Q: The target is a bacterial metal-dependent hydrolase: MRTKRRKRLQTTDELKAAVGNWAAKIKARPKQIRVQRMGRKWASCSTNDRITFNSELFTQPYRFQEFVIVHELLHLKIPNHGKLFKSLLSAHLPEWKTITRRAALRLNERHTSSIR

The starting binder is a nanobody: QVQLVESGGGVVQPGRSLRLSCAASGFEDDDKMLGWYRQAPGKQRELVARILVETGETNYADSVKGRFTISRDNSKNTMYLQMNSLKPEDTAVYYCAALDLLALEREFGHWGQGTQVTVSS

Where do they meet?

A: The binder's CDR3 loop lies against target residues Met38 to Ala43 and reaches a pocket around Phe67, Val68 and His71. CDR1 and CDR2 face helices bearing the target's Lys86, Lys97 and Arg101. Numbering is sequential along each chain, not an antibody scheme. All structures and outcomes here are computed predictions, not assay measurements.

Q: The first step changes the binder's Met33 to Pro, Glu54 to Asp and Leu104 to Gln. What happens?

A: Met33 touches target Ala104, Glu54 pairs with target Lys97, and Leu104 fills the pocket. The variant ranks far worse and is dropped. Its pose is too uncertain to read, but burying a polar glutamine or constraining the backbone with proline could be responsible.

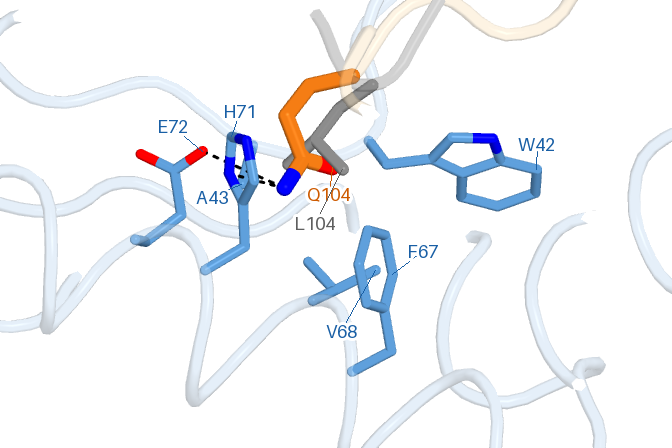
Leu104 to Gln is shown by target Phe67 and His71, with the old side chain gray, the new orange and target residues blue. Throughout, dashed lines are the polar contacts of just the one model drawn; the discussion ignores those that don't recur across predictions.

Q: What about Leu52 to Asp with Leu101 to Ile?

A: These leucines rest on target Arg101 and Ala104, respectively. The ranking is essentially unchanged, so the start remains the working design. Asp52 forms a salt bridge with target Arg101, and Ile101 meets target Thr100 and Arg101, apparently an even trade.

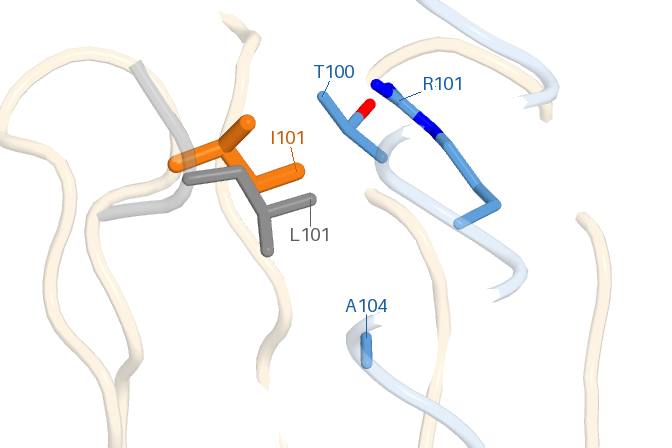
Leu101 to Ile is shown with target Thr100, Arg101 and Ala104.

Q: And Glu54 to Asp alone?

A: Glu54 has a salt bridge to target Lys97. Shortening it is predicted to strengthen binding, and this becomes the working design. Asp54 pairs with target Arg101, while binder Asp31 takes over Lys97. The acids probably now cover this basic helix better.

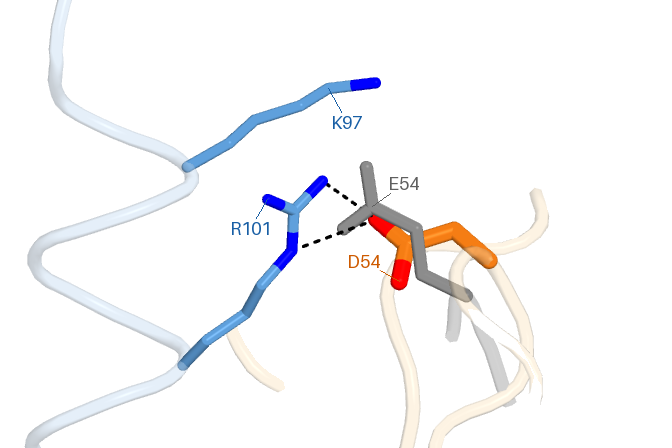
Glu54 to Asp appears beside target Lys97 and Arg101.

Q: What does Leu104 to Tyr do?

A: Leu104 contacts target Ala43, Phe67, Val68, His71 and Glu72, and its backbone hydrogen-bonds to that of target Trp42. Tyrosine ranks worse. It hydrogen-bonds to target His71 and Glu72 but loses the backbone pairing, suggesting that the pocket accommodates it only by displacing the loop.

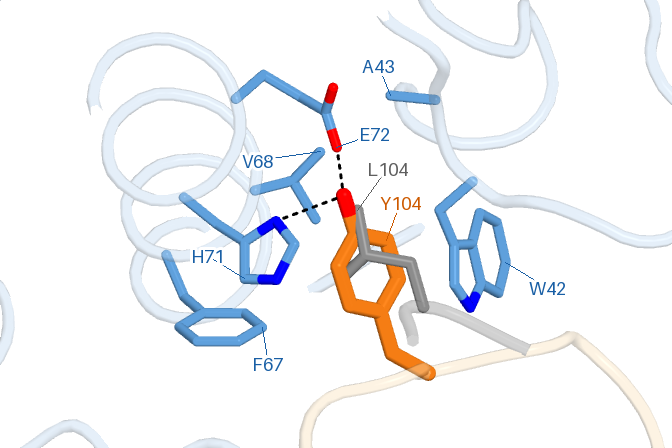
Leu104 to Tyr is drawn with target Trp42, His71 and Glu72.

Q: How about Leu99 to Ile with Arg106 to Gln?

A: Leu99 touches target Ala104 and Leu107. Arg106 lies along the target's Met38 to Trp42 loop and pairs with its Glu56. Predicted binding weakens. Ile99 makes little contact, and Gln106 hydrogen-bonds to target Asn54 and Glu56, which may not repay the lost salt bridge.

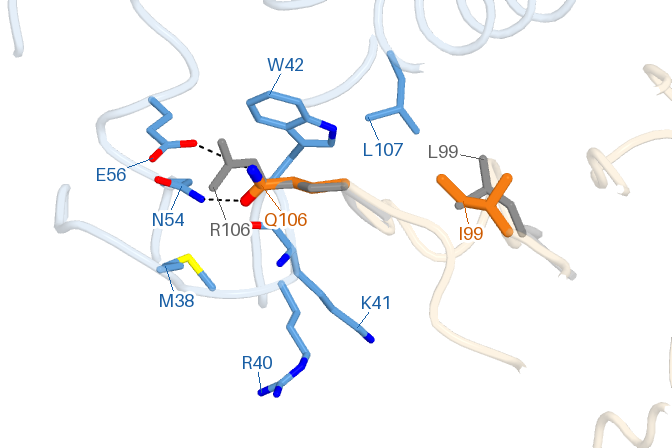
Arg106 to Gln and Leu99 to Ile appear with target Trp42, Glu56 and Leu107.

Q: Suppose Leu99 and Leu102 both change to Phe?

A: Leu99 rests on target Ala104 and Leu107, and Leu102 on target His81, Lys86 and Trp96. This step ranks far worse. Phe99 keeps only Ala104, while Phe102 extends to target Phe85 and Leu89. Binder Ala103 loses a backbone hydrogen bond, so the added bulk may strain the loop.

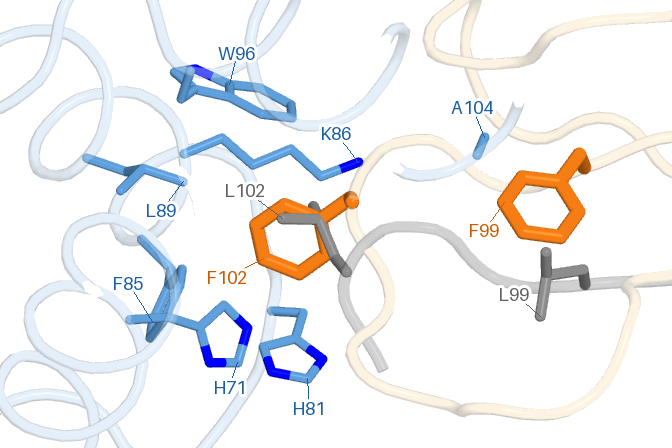
Leu102 to Phe and Leu99 to Phe appear with target Phe85, Trp96 and Ala104.

Q: And Arg50 to Thr with Leu104 to Phe?

A: Arg50 leans on target Asn108, and Leu104 occupies the pocket. The pair is predicted to weaken binding. Thr50 hydrogen-bonds to target Arg101 and Phe104 keeps leucine's partners, so the contacts offer no clear explanation.

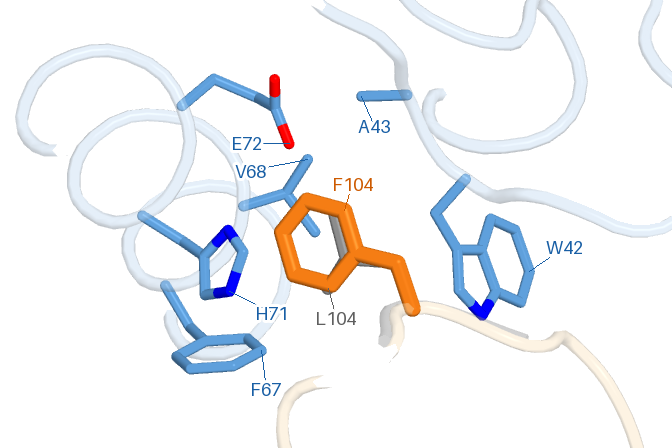
Leu104 to Phe is shown among target Phe67, Val68 and His71.

Q: What comes of Asp54 to Trp with Leu104 to Tyr?

A: Asp54 pairs with target Arg101, and Leu104 with the backbone of target Trp42. The result ranks far worse. Trp54 merely lies against the arginine, and Tyr104 loses the backbone pairing. Since tyrosine alone costs less, removing the salt bridge probably adds harm.

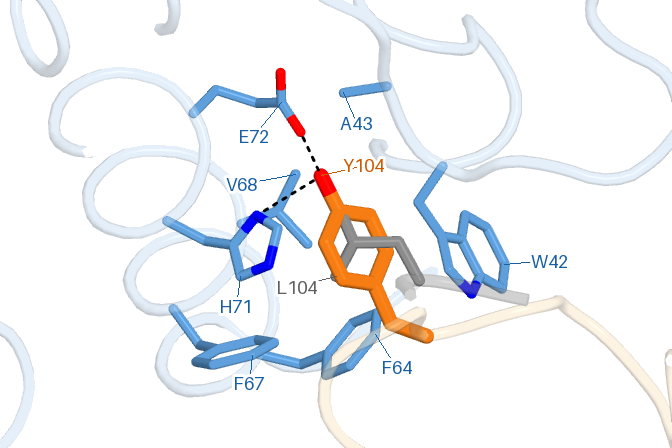
Leu104 to Tyr appears with target Trp42, Phe64 and Phe67.

Q: What about Leu52 to Asn?

A: Leu52 only grazes target Leu105 in the working design. The substitution ranks worse. Asn52 finds no lasting partner, so even light hydrophobic contact may be useful here.

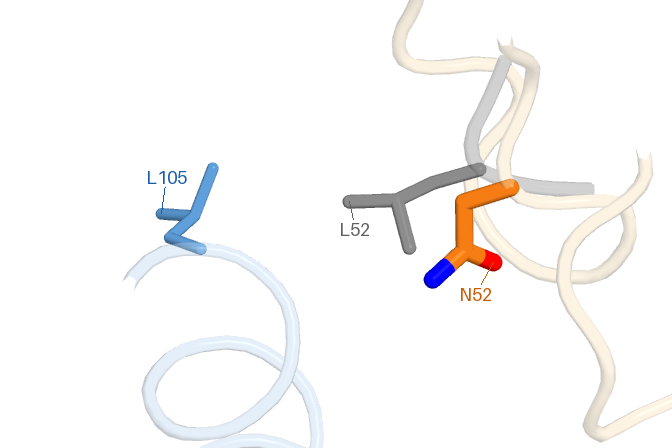
Leu52 to Asn is drawn near target Leu105.

Q: And Arg106 to Trp with Glu107 to Tyr?

A: Both form salt bridges, Arg106 to target Glu56 and Glu107 to target Arg40. Binding is predicted to weaken. Trp106 still lies along the target's loop and Tyr107 brushes it, but aromatic packing seems a poor replacement for the charge pairs.

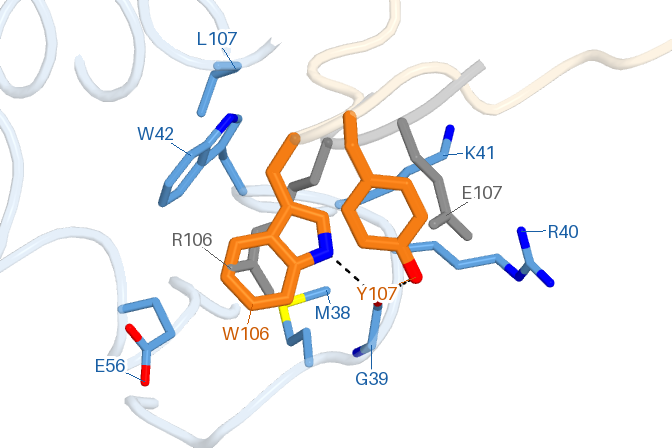
Arg106 to Trp and Glu107 to Tyr appear with target Arg40, Trp42 and Glu56.

Q: How do Asp30 to Asn and Glu105 to Ser fare?

A: Asp30 has no stable contact, and Glu105 skims target Arg40, Lys41 and Trp42. The step ranks better, and both substitutions join the working design. Asn30 remains free and Ser105 remains peripheral, so the contacts do not explain the gain.

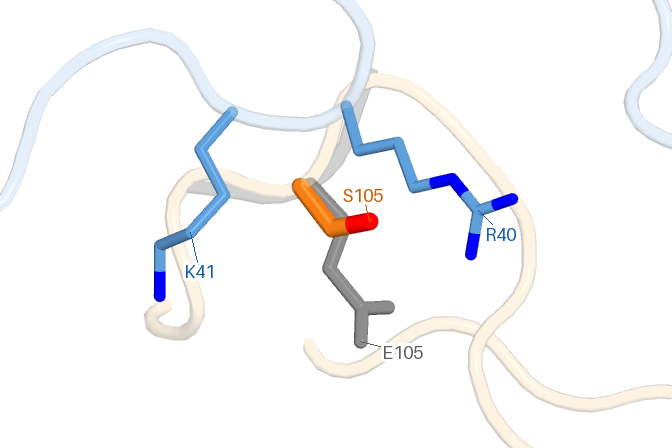
Glu105 to Ser is shown beside target Arg40 and Lys41.

Q: What about Met33 to Val, Leu99 to Lys and Phe108 to Tyr?

A: Met33 and Leu99 both touch target Ala104, while Phe108 grazes target Leu107. Together the substitutions are predicted to strengthen binding, and all are kept. Val33 retains its contact, Lys99 has no steady partner, and Tyr108 brushes target Glu109. Binder Arg50 and Asn59 gain hydrogen bonds to the target backbone at Ala104 and Leu105. CDR2 may settle closer, though no single substitution can be credited.

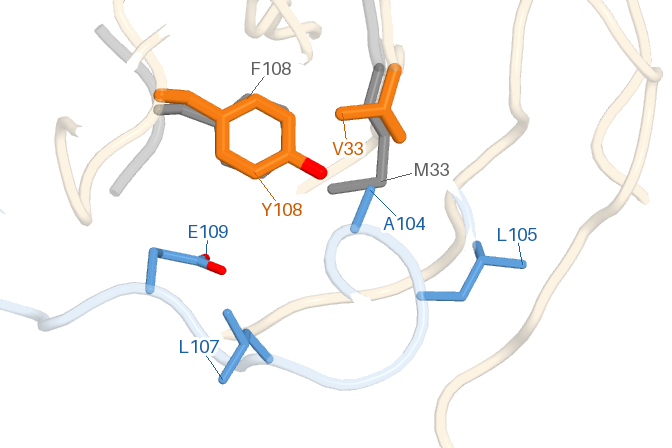
Met33 to Val and Phe108 to Tyr appear with target Ala104, Leu107 and Glu109.

Q: And Asp29 to Leu with Arg106 to Asn?

A: Asp29 pairs with target Lys86, and Arg106 with target Glu56. This ranks far worse. Leu29 makes no lasting contact, and Asn106 holds the target's loop without reaching Glu56. Binder Asp54 also loses its salt bridge, so lost charge pairing is the likely cause.

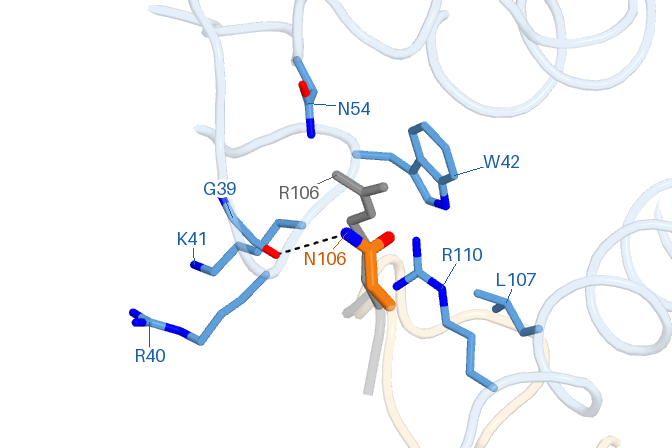
Arg106 to Asn is drawn with target Gly39, Arg40 and Trp42.

Q: What follows from Asp31 to Gln with Leu104 to Tyr?

A: Asp31 bridges target Lys86 and Lys97, while Leu104 sits in the pocket. Predicted binding weakens sharply. Gln31 only rests against Lys97, and Tyr104 again hydrogen-bonds to target His71 and Glu72. Losing the charge probably compounds an awkward pocket fit.

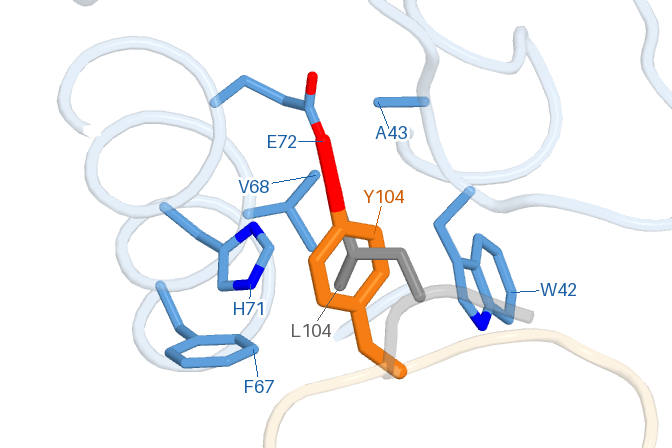
Leu104 to Tyr is shown with target Phe67, His71 and Glu72.

Q: How about Arg50 to Trp, Glu57 to Tyr and Leu102 to Trp?

A: Arg50 hydrogen-bonds to the target backbone at Ala104, Leu105 and Leu107. Glu57 touches target Leu105, and Leu102 nestles among target Phe67, His81, Phe85, Lys86 and Trp96. The variant ranks worse. The pose shifts, and although Tyr57 keeps its contact, Trp50 loses the hydrogen bonds and Trp102 leaves both phenylalanines. The rings may be too large to seat well.

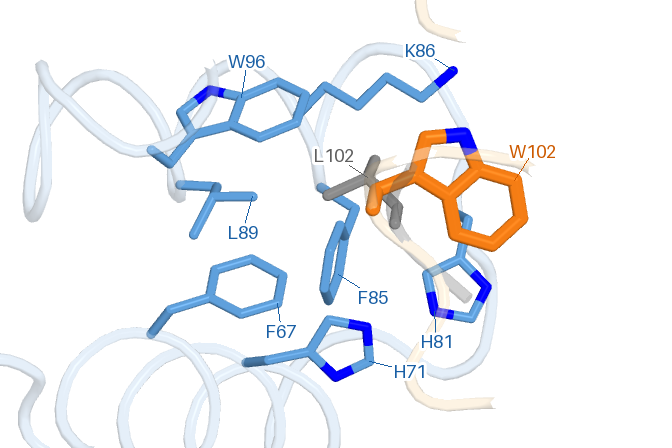
Leu102 to Trp appears among target Phe67, Phe85 and Trp96.

Q: And Arg50 to Met with Arg106 to Gln?

A: Arg50 holds the target backbone around Leu105, and Arg106 pairs with target Glu56. Replacing them is predicted to weaken binding. Met50 and Gln106 still lie against the target but lose those polar links, suggesting that packing alone is not enough.

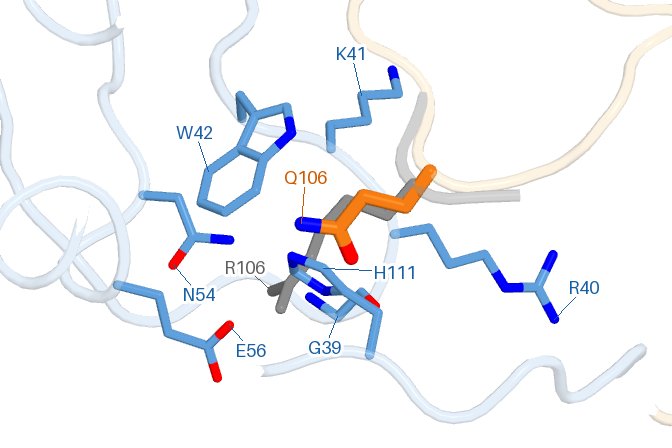
Arg106 to Gln is drawn with target Arg40, Trp42 and Glu56.

Q: What do Asp29 to Gly and Ser105 to Asn do?

A: Asp29 pairs with target Lys86, and Ser105 skims target Arg40 and Lys41. The design ranks far worse. Asn105 stays peripheral, Gly29 has no steady partner, and binder Arg50 loses some hydrogen bonds. The missing salt bridge or a more flexible CDR1 may be responsible.

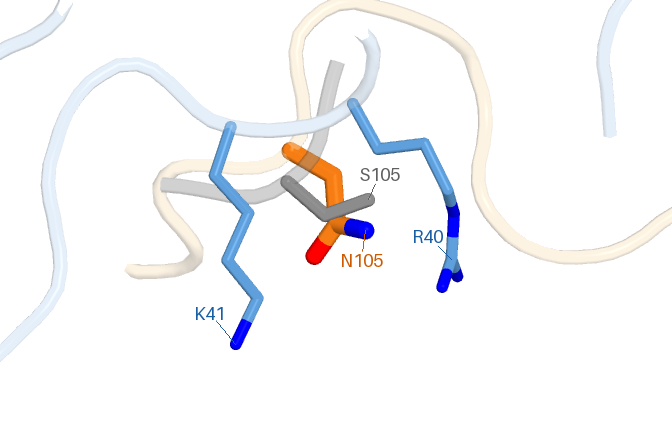
Ser105 to Asn appears beside target Arg40 and Lys41.

Q: What about Leu52 to Tyr, Leu102 to Phe and Tyr108 to His?

A: Leu52 rests on target Arg101 and Leu105, Leu102 sits among the target's aromatic rings, and Tyr108 brushes target Glu109. Binding is predicted to weaken greatly. Tyr52 and His108 hydrogen-bond to target Arg101 and Asn108, respectively, while Phe102 trades target Phe67 and His81 for Leu89. Binder Arg50 loses hydrogen bonds, so the new contacts may displace more valuable ones.

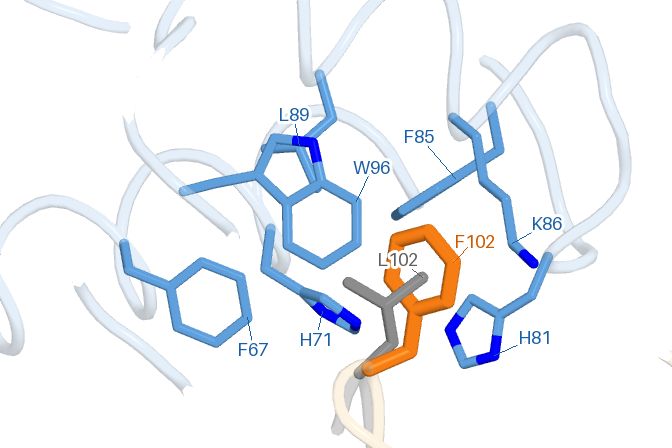
Leu102 to Phe is shown with target Phe67, His81 and Leu89.

Q: Which design is best overall?

A: It carries Asp30 to Asn, Met33 to Val, Glu54 to Asp, Leu99 to Lys, Glu105 to Ser and Phe108 to Tyr. It ranks far better than the start, with a confidently predicted interface.

Its sequence is: QVQLVESGGGVVQPGRSLRLSCAASGFEDNDKVLGWYRQAPGKQRELVARILVDTGETNYADSVKGRFTISRDNSKNTMYLQMNSLKPEDTAVYYCAAKDLLALSREYGHWGQGTQVTVSS

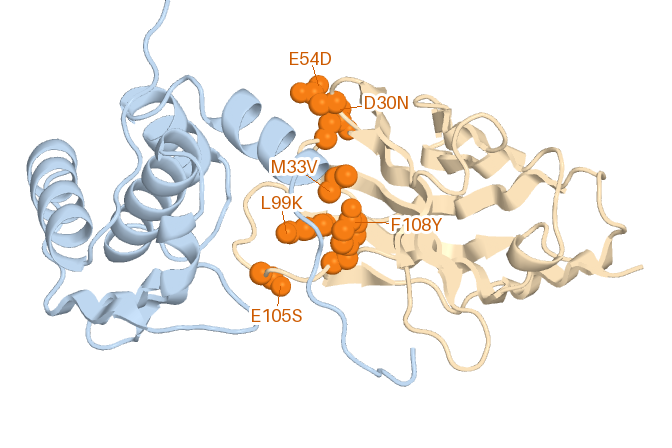
The final complex shows the target in pale blue, the binder in pale orange and the substituted side chains as orange spheres.

Q: What does this target want from a binder?

A: The predictions favor leucine at binder positions 102 and 104, packed around target Phe67, with the backbone at 104 paired to target Trp42. They favor acids facing the basic helices: Asp29 and Asp31 for target Lys86, Asp31 also for target Lys97, and the short Asp54 for target Arg101. They also favor Arg106 for target Glu56 and the nearby loop, Arg50 for the backbone around target Leu105, and Leu52 alongside it, though aspartate is tolerated there in one early combination.

They disfavor aromatic rings at 102 or 104 and neutral replacements for those charged residues, even when new contacts appear. Most of that evidence comes from combined substitutions, so the preferences isolated at 52, 54 and 104 are the most directly supported.